# Designing a minibinder against an acyl carrier protein

The target is an acyl carrier protein from Desulfuromonadales, a member of the family that carries growing acyl chains during fatty acid synthesis.

Target sequence: MTTHSFAKDIDETTENHQRITKRFVQILNEQWGIDKEKVSGESYFLRDFGADSLDVIELVMALEEDFDIEIYDAEWEKITTVNSVIELIIDKEDRRYYRLY

The site is largely helical and rich in acidic residues, running from the target's Asp52 to Trp76. Among the carboxylates lie the nonpolar side chains of Leu54, Ile57, Met61 and Trp76. The binder, an 85-residue miniprotein, faces this surface with its helices 2 and 4.

Starting design: STAFEAAVNAEVEGLKARVESGEVDDMGALAIASRIPLPDDVLEELRREAGDSSADADRKFRRSFRRRIRRKMLPYFRELQRAQQ

A model of the two together, with the target as the first chain:
Amino acid sequence: MTTHSFAKDIDETTENHQRITKRFVQILNEQWGIDKEKVSGESYFLRDFGADSLDVIELVMALEEDFDIEIYDAEWEKITTVNSVIELIIDKEDRRYYRLY
Amino acid sequence: STAFEAAVNAEVEGLKARVESGEVDDMGALAIASRIPLPDDVLEELRREAGDSSADADRKFRRSFRRRIRRKMLPYFRELQRAQQ
Repeated sequence: MTTHSFAKDIDETTENHQRITKRFVQILNEQWGIDKEKVSGESYFLRDFGADSLDVIELVMALEEDFDIEIYDAEWEKITTVNSVIELIIDKEDRRYYRLY
Repeated sequence: STAFEAAVNAEVEGLKARVESGEVDDMGALAIASRIPLPDDVLEELRREAGDSSADADRKFRRSFRRRIRRKMLPYFRELQRAQQ
């Protein structure tokens, strides 16, 4: 049995990463029916989940609504793997925070 | 708001015409839709109806406009995909 006690000693940035990852994986399950056990950070939406270009735009819209962010068309090329989306959402949430201050 | 829906429908019809003419493809039209500004007169009407002219309300109105356009365009593009088989 694997213990994850040191995962609870992570800083606020790592907690945000885990929160975003968990929610994003849930969105993939809700939108595309992807088993959470079959999702990895290196998963490609087109190659591994069979998504087409319109599916990616539908995913973009779901992410914008759920995370209350805007993903511009210049950023759509970053919507390729699970990890690339997590990093994009982290960056968008960080920029929203700094814009307010 | 009637003005909001009219503005959405006008943008959707304009984008469909540009796709049908070959000026842009489906992804190009969706990219344009993601950048379309909410007309000022419609924004003013939305502010008045909501009783809210804050910057946060403005951002939400503009985002809703762009999202509504894309939501109407996506089923149209799915139908075009099917028709091309």

Every structure and binding effect described here is a computational prediction, not a measurement. Each round makes one or two replacements in the working design, the best binder up to that point, and is compared with it.

## Around the target's Ile57, Met61 and Trp76

Round 1 changes alanine 31 to arginine and arginine 70 to leucine, and the complex is likely tighter than with the starting design. In helix 2, Ala31 only rests against the target's Asp73 and Trp76. Arg31 keeps both contacts and adds a salt bridge and a backbone hydrogen bond to Asp73. In helix 4, Leu70 gives up a salt bridge to the target's Glu64 but still packs against Met61, a suitable nonpolar partner. Either replacement could supply the gain, and both enter the working design.

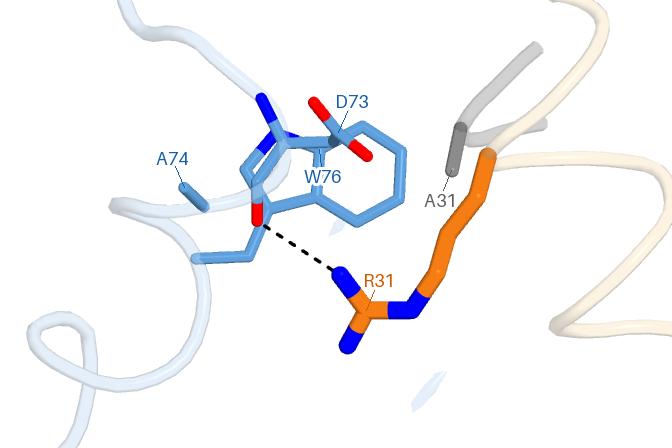
Alanine 31 to arginine near the target's Asp73 and Trp76, with the old side chain gray, the new one orange and target residues blue. Here and below, any dashes link polar atoms that lie close in one sampled model; the text goes by what most predictions agree on, which may be fewer bonds.

In round 2, methionine 27 to alanine is predicted to reduce affinity sharply. Met27, in helix 2, lies against the target's Ile57 and Trp76, whereas alanine makes no lasting contact. The binder shifts, and its Arg31 loses both polar links to the target's Asp73. The long nonpolar side chain probably helps seat the helix.

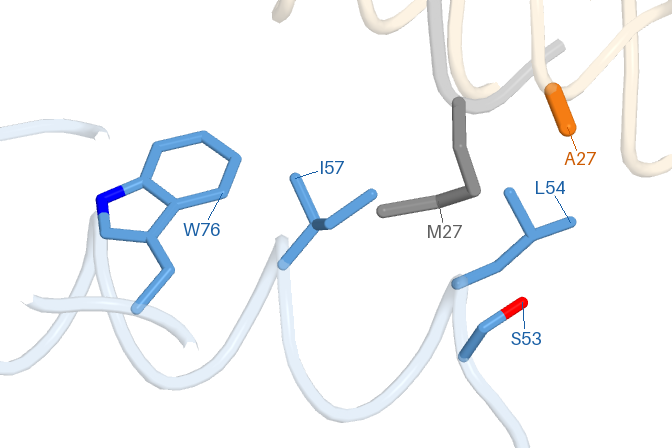
Methionine 27 to alanine, with the target's Ser53, Leu54, Ile57 and Trp76.

## The acidic patches facing helix 4

Round 3 tests arginine 59 to alanine with arginine 78 to leucine, and the computed effect is severely detrimental. Arg59 pairs with the target's Asp68 and Glu70, while Arg78 pairs with Asp52 and Asp55 and leans on Leu54. The variant cannot be placed reliably, so its contacts are unknown. Losing charge pairs at both ends of helix 4 is a plausible cause.

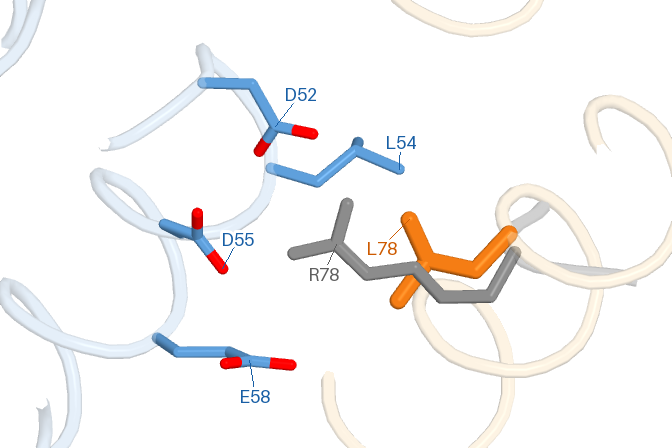
Arginine 78 to leucine, overlaid on the earlier design's pose, with the target's Asp52, Leu54, Asp55 and Glu58.

In round 4, arginine 66 to lysine with arginine 78 to valine is expected to make the binder bind far worse. Again no dependable pose emerges. Lysine retains the charge with which Arg66 meets the target's Glu70, but valine cannot pair with the aspartates. Chemistry points to position 78, though this round cannot separate the two.

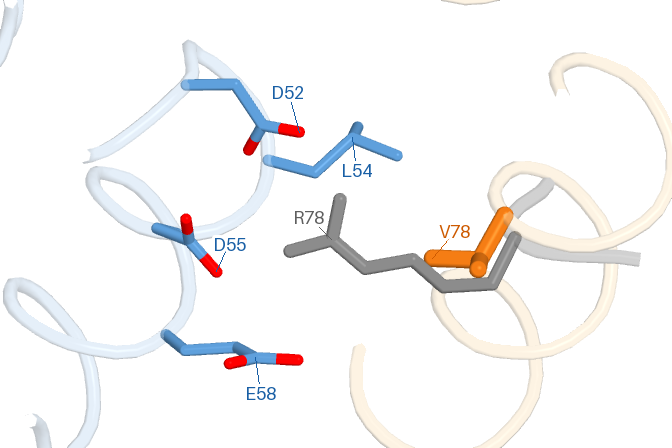
Arginine 78 to valine, overlaid on the earlier design's pose, with the target's Asp52, Leu54, Asp55 and Glu58.

## The target's Asp73, Leu54 and Met61

The round 5 variant, arginine 31 to leucine with phenylalanine 77 to leucine, underperforms the working design in predicted binding. Leu31 still touches the target's Trp76 but loses every link to Asp73. In helix 4, Leu77 packs against the target's Leu54, which Phe77 only grazes. That added packing seems insufficient to offset the lost polar contacts.

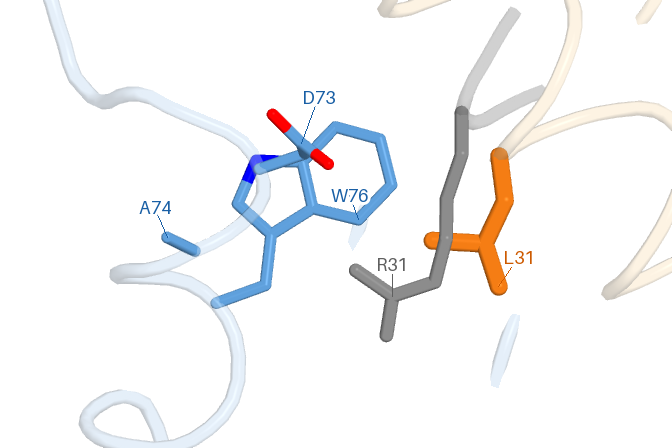
Arginine 31 to leucine, with the target's Asp73, Ala74 and Trp76.

With methionine 27 to isoleucine and arginine 78 to glutamate in round 6, predicted binding falls steeply. The pose is too uncertain to read. Glutamate would bring a negative charge to the target's Asp52 and Asp55, and branched isoleucine may not reach Ile57 and Trp76 as methionine does. Either could be responsible.

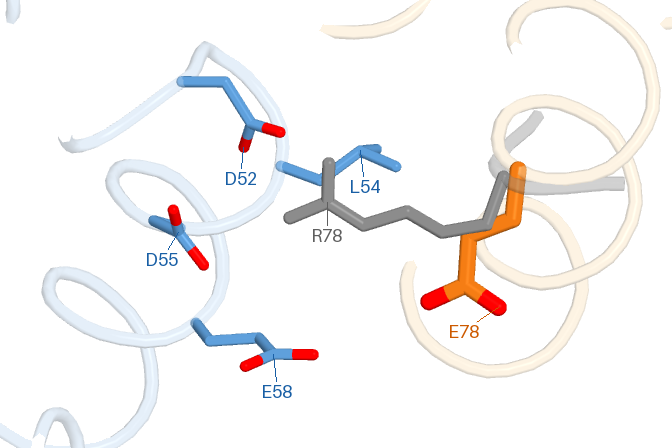
Arginine 78 to glutamate, with the target's Asp52, Leu54, Asp55 and Glu58.

Round 7 changes arginine 71 to lysine, and the complex is likely about as tight as before. Both side chains lie against the target's Met61 from helix 4, presumably through their hydrocarbon stems. The working design keeps Arg71.

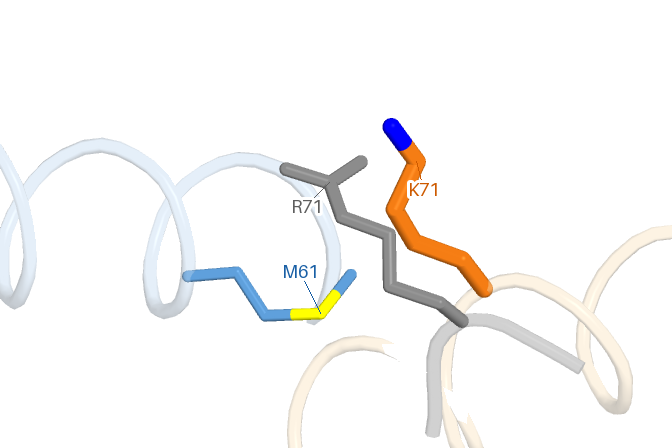
Arginine 71 to lysine beside the target's Met61.

In round 8, glutamine 81 to glutamate is predicted to reduce affinity greatly. Gln81, late in helix 4, merely brushes the target's Asp52 and Leu54. Glutamate has nearly the same shape but sets a negative charge beside Asp52, so repulsion is the likely explanation. Even a marginal position can matter when its charge changes.

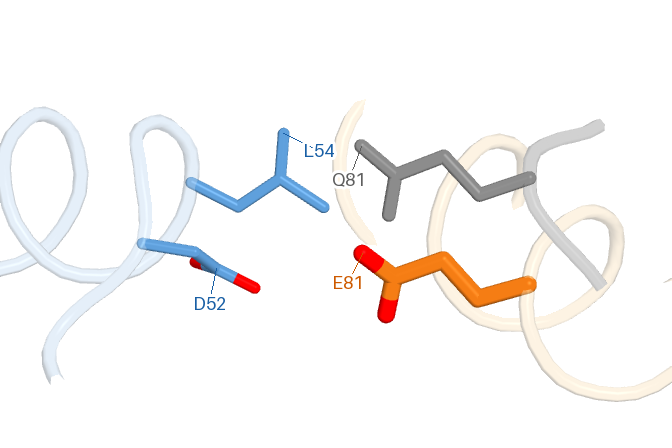
Glutamine 81 to glutamate, with the target's Asp52 and Leu54.

## Helix 2 and the target's Trp76

Round 9 combines leucine 30 to alanine with arginine 35 to glutamine, and the modelled effect is strongly detrimental. Leu30 packs on the target's Trp76, while Ala30 touches Ile57 instead. Gln35 stays against the target's Asp73 but cannot form the salt bridge that Arg35 makes. The binder's Arg31 also loses its backbone hydrogen bond. Nonpolar and charged contacts change together, so neither can take sole blame.

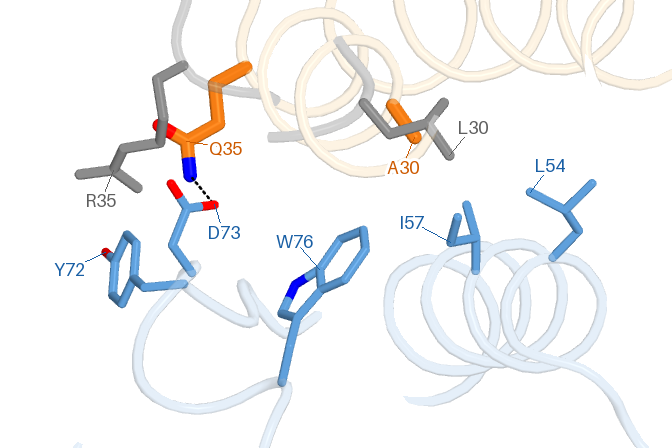
Leucine 30 to alanine and arginine 35 to glutamine, with the target's Ile57, Asp73 and Trp76.

In round 10, arginine 35 to leucine with leucine 70 to isoleucine is expected to make the binder bind worse. Ile70 keeps the contact with the target's Met61 and also reaches Trp76, but Leu35 scarcely meets Asp73. The missing salt bridge is the more obvious suspect, although it is not tested alone.

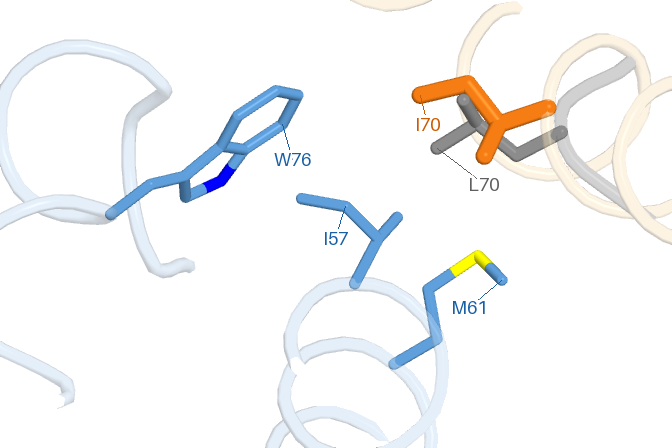
Leucine 70 to isoleucine, with the target's Ile57, Met61 and Trp76.

The round 11 variant, methionine 27 to valine, falls far short of the working design in predicted binding. Valine only skims the target's Ser53, leaving Ile57 and Trp76 without their methionine partner. Together with the alanine result, this suggests that position 27 needs reach as well as nonpolar character.

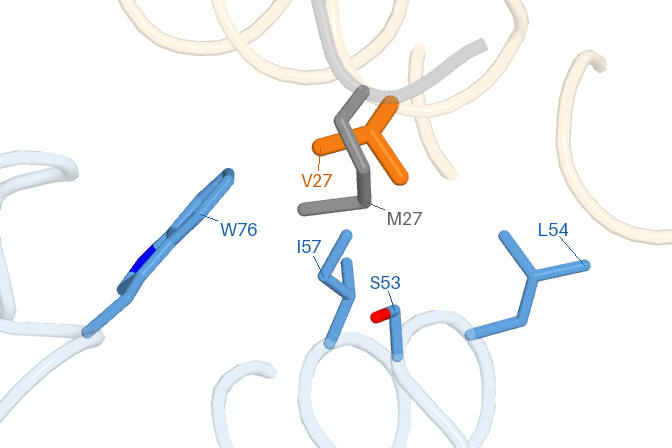
Methionine 27 to valine, with the target's Ser53, Leu54, Ile57 and Trp76.

With arginine 31 to tyrosine and serine 34 to lysine in round 12, computed binding drops heavily. Lys34 touches the target's Trp76 just as serine does, but Tyr31 holds no stable contact with either Asp73 or Trp76. An aromatic ring appears a poor substitute for arginine here, though the bulkier lysine may contribute.

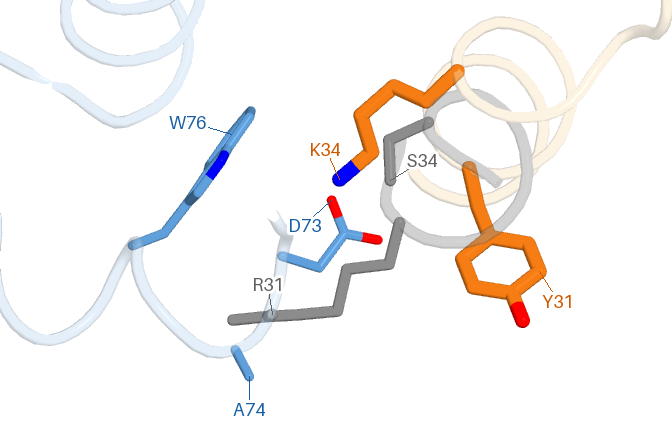
Arginine 31 to tyrosine and serine 34 to lysine, with the target's Asp73, Ala74 and Trp76.

## The target's loop and neighboring Asp73

Round 13 changes arginine 59 to glutamate, and the complex is likely much looser. The salt bridges to the target's Asp68 and Glu70 disappear, and Glu59 makes only glancing contact with Tyr72. The binder moves, taking its Met27 and Leu30 off the target's Trp76. Charge reversal at this acidic loop apparently unsettles distant packing too.

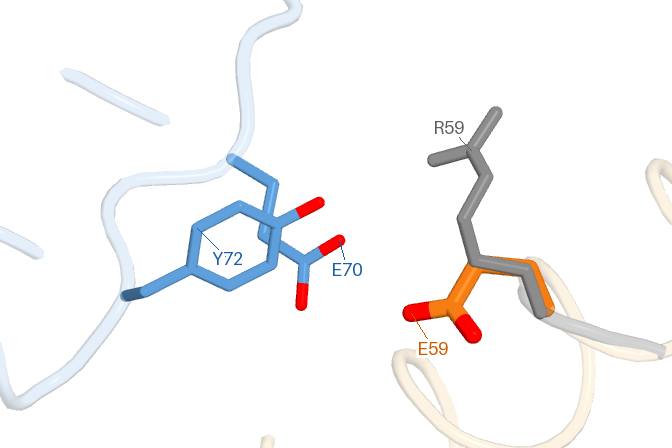
Arginine 59 to glutamate, with the old binder overlaid on the new pose and the target's Glu70 and Tyr72 drawn.

In round 14, arginine 31 to glutamine with arginine 35 to lysine is predicted to reduce affinity drastically. Both arginines pair with the target's Asp73, yet neither new residue keeps a persistent contact. The binder's Met27 and Leu30 lose their packing as well. One lysine seems unable to stand in for the two arginines.

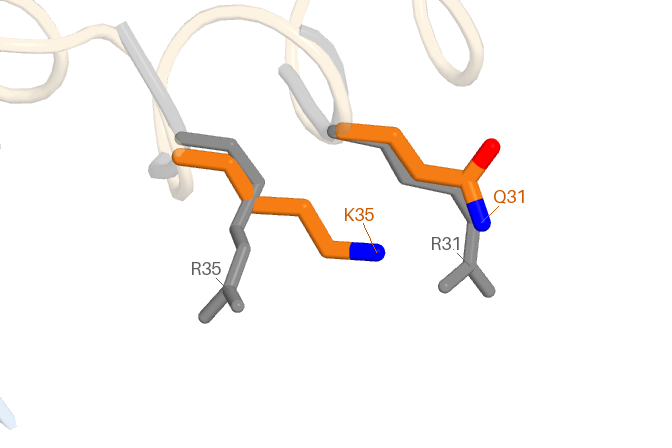
Arginine 31 to glutamine and arginine 35 to lysine, with the old binder overlaid on the new pose and no target residue near enough to draw.

Round 15 tests arginine 66 to lysine alone, and the computed effect is beneficial. Arg66 pairs with the target's Glu70, whereas Lys66 pairs with Glu64 and hydrogen-bonds to the backbone of Ile71. The binder's Leu70 also gains contact with the target's Ile57. The compact ammonium group may fit better between helix and loop. Lys66 joins the working design, and the result implicates Val78 in the round 4 loss.

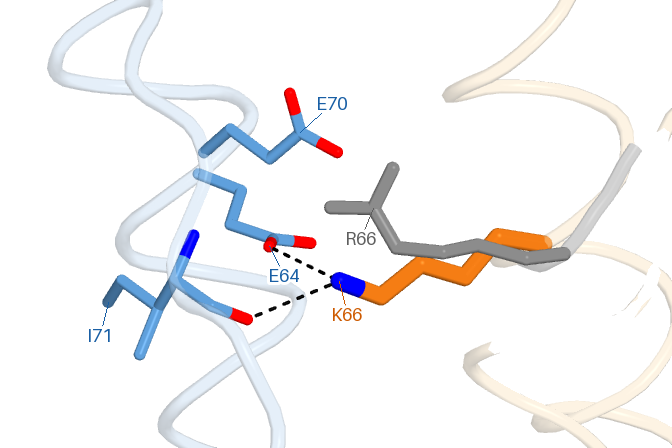
Arginine 66 to lysine, with the target's Glu64, Glu70 and Ile71.

## The helical face from the target's Leu54 to Met61

In round 16, arginine 71 to glutamate is expected to make the binder bind about the same. Glu71 rests on the target's Met61 as arginine and lysine do, suggesting that charge matters little at this position. The working design is unchanged.

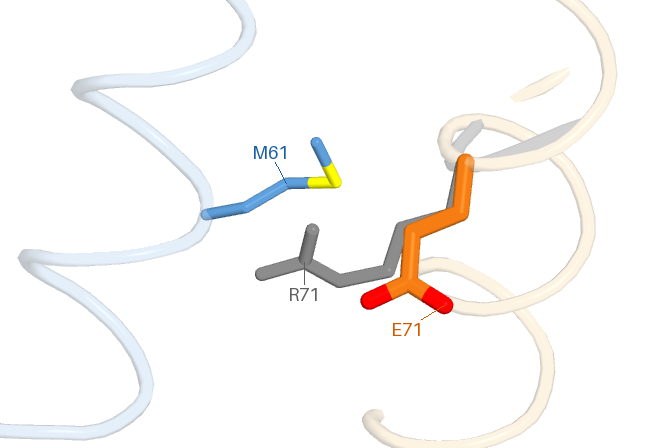
Arginine 71 to glutamate beside the target's Met61.

The round 17 variant, leucine 74 to phenylalanine, badly underperforms the working design in predicted binding. Leu74, in helix 4, nestles against the target's Leu54, Ile57 and Glu58. The variant has no trustworthy pose, so crowding by the larger, rigid ring is only an inference.

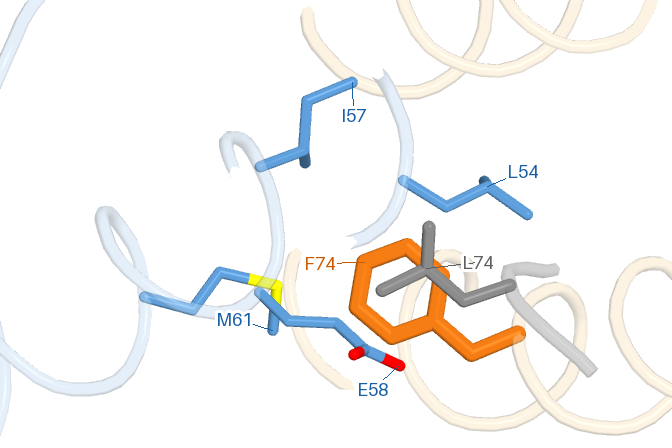
Leucine 74 to phenylalanine, with the target's Leu54, Ile57, Glu58 and Met61.

With glutamate 45 to arginine and leucine 74 to valine in round 18, predicted binding stays roughly level. Position 45, in helix 3, makes no regular target contact in either form. Val74 loses the target's Leu54 but retains Ile57 and Glu58, so a smaller side chain seems tolerated, at least in this pairing. Neither replacement is kept.

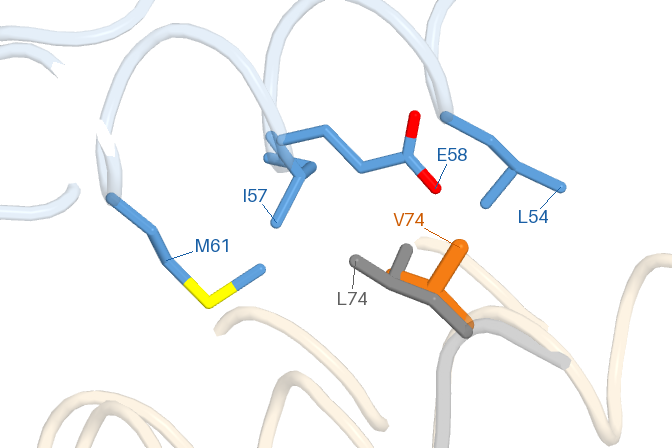
Leucine 74 to valine, with the target's Leu54, Ile57, Glu58 and Met61.

## What the target wants from a binder

The best design comes from round 15 and carries alanine 31 to arginine, arginine 70 to leucine and arginine 66 to lysine. It is predicted to bind far better than the starting design, and its interface is modelled with confidence.

Final design: STAFEAAVNAEVEGLKARVESGEVDDMGALRIASRIPLPDDVLEELRREAGDSSADADRKFRRSFKRRILRKMLPYFRELQRAQQ

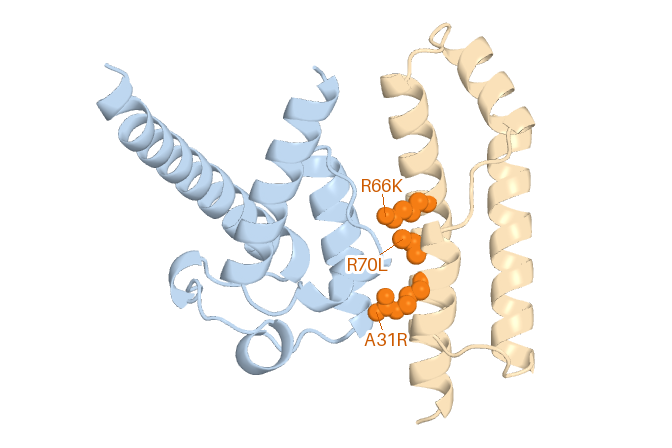
The whole final complex, with the target pale blue, the binder pale orange and side chains that differ from the start as orange spheres.

The predictions favor a nonpolar center flanked by positive charges. On the binder, long, flexible Met27 and neighboring Leu30 cover the target's Trp76, while Leu70 meets Ile57 and Met61. Position 74 suits a modest aliphatic side chain. Position 71 accepts either charge among the residues tried.

Around this center, the predictions favor the binder's Arg31 and Arg35 at the target's Asp73, Arg59 and Arg63 near Asp68, Lys66 at Glu64, and Arg78 at Asp52 and Asp55. The evidence for positions 31, 35 and 78 comes from paired replacements, and position 63 is never varied. The changes to avoid are a short side chain at binder position 27, phenylalanine at 74, negative charge at 59 or 81, and probably any loss of the arginines at 31, 35 and 78.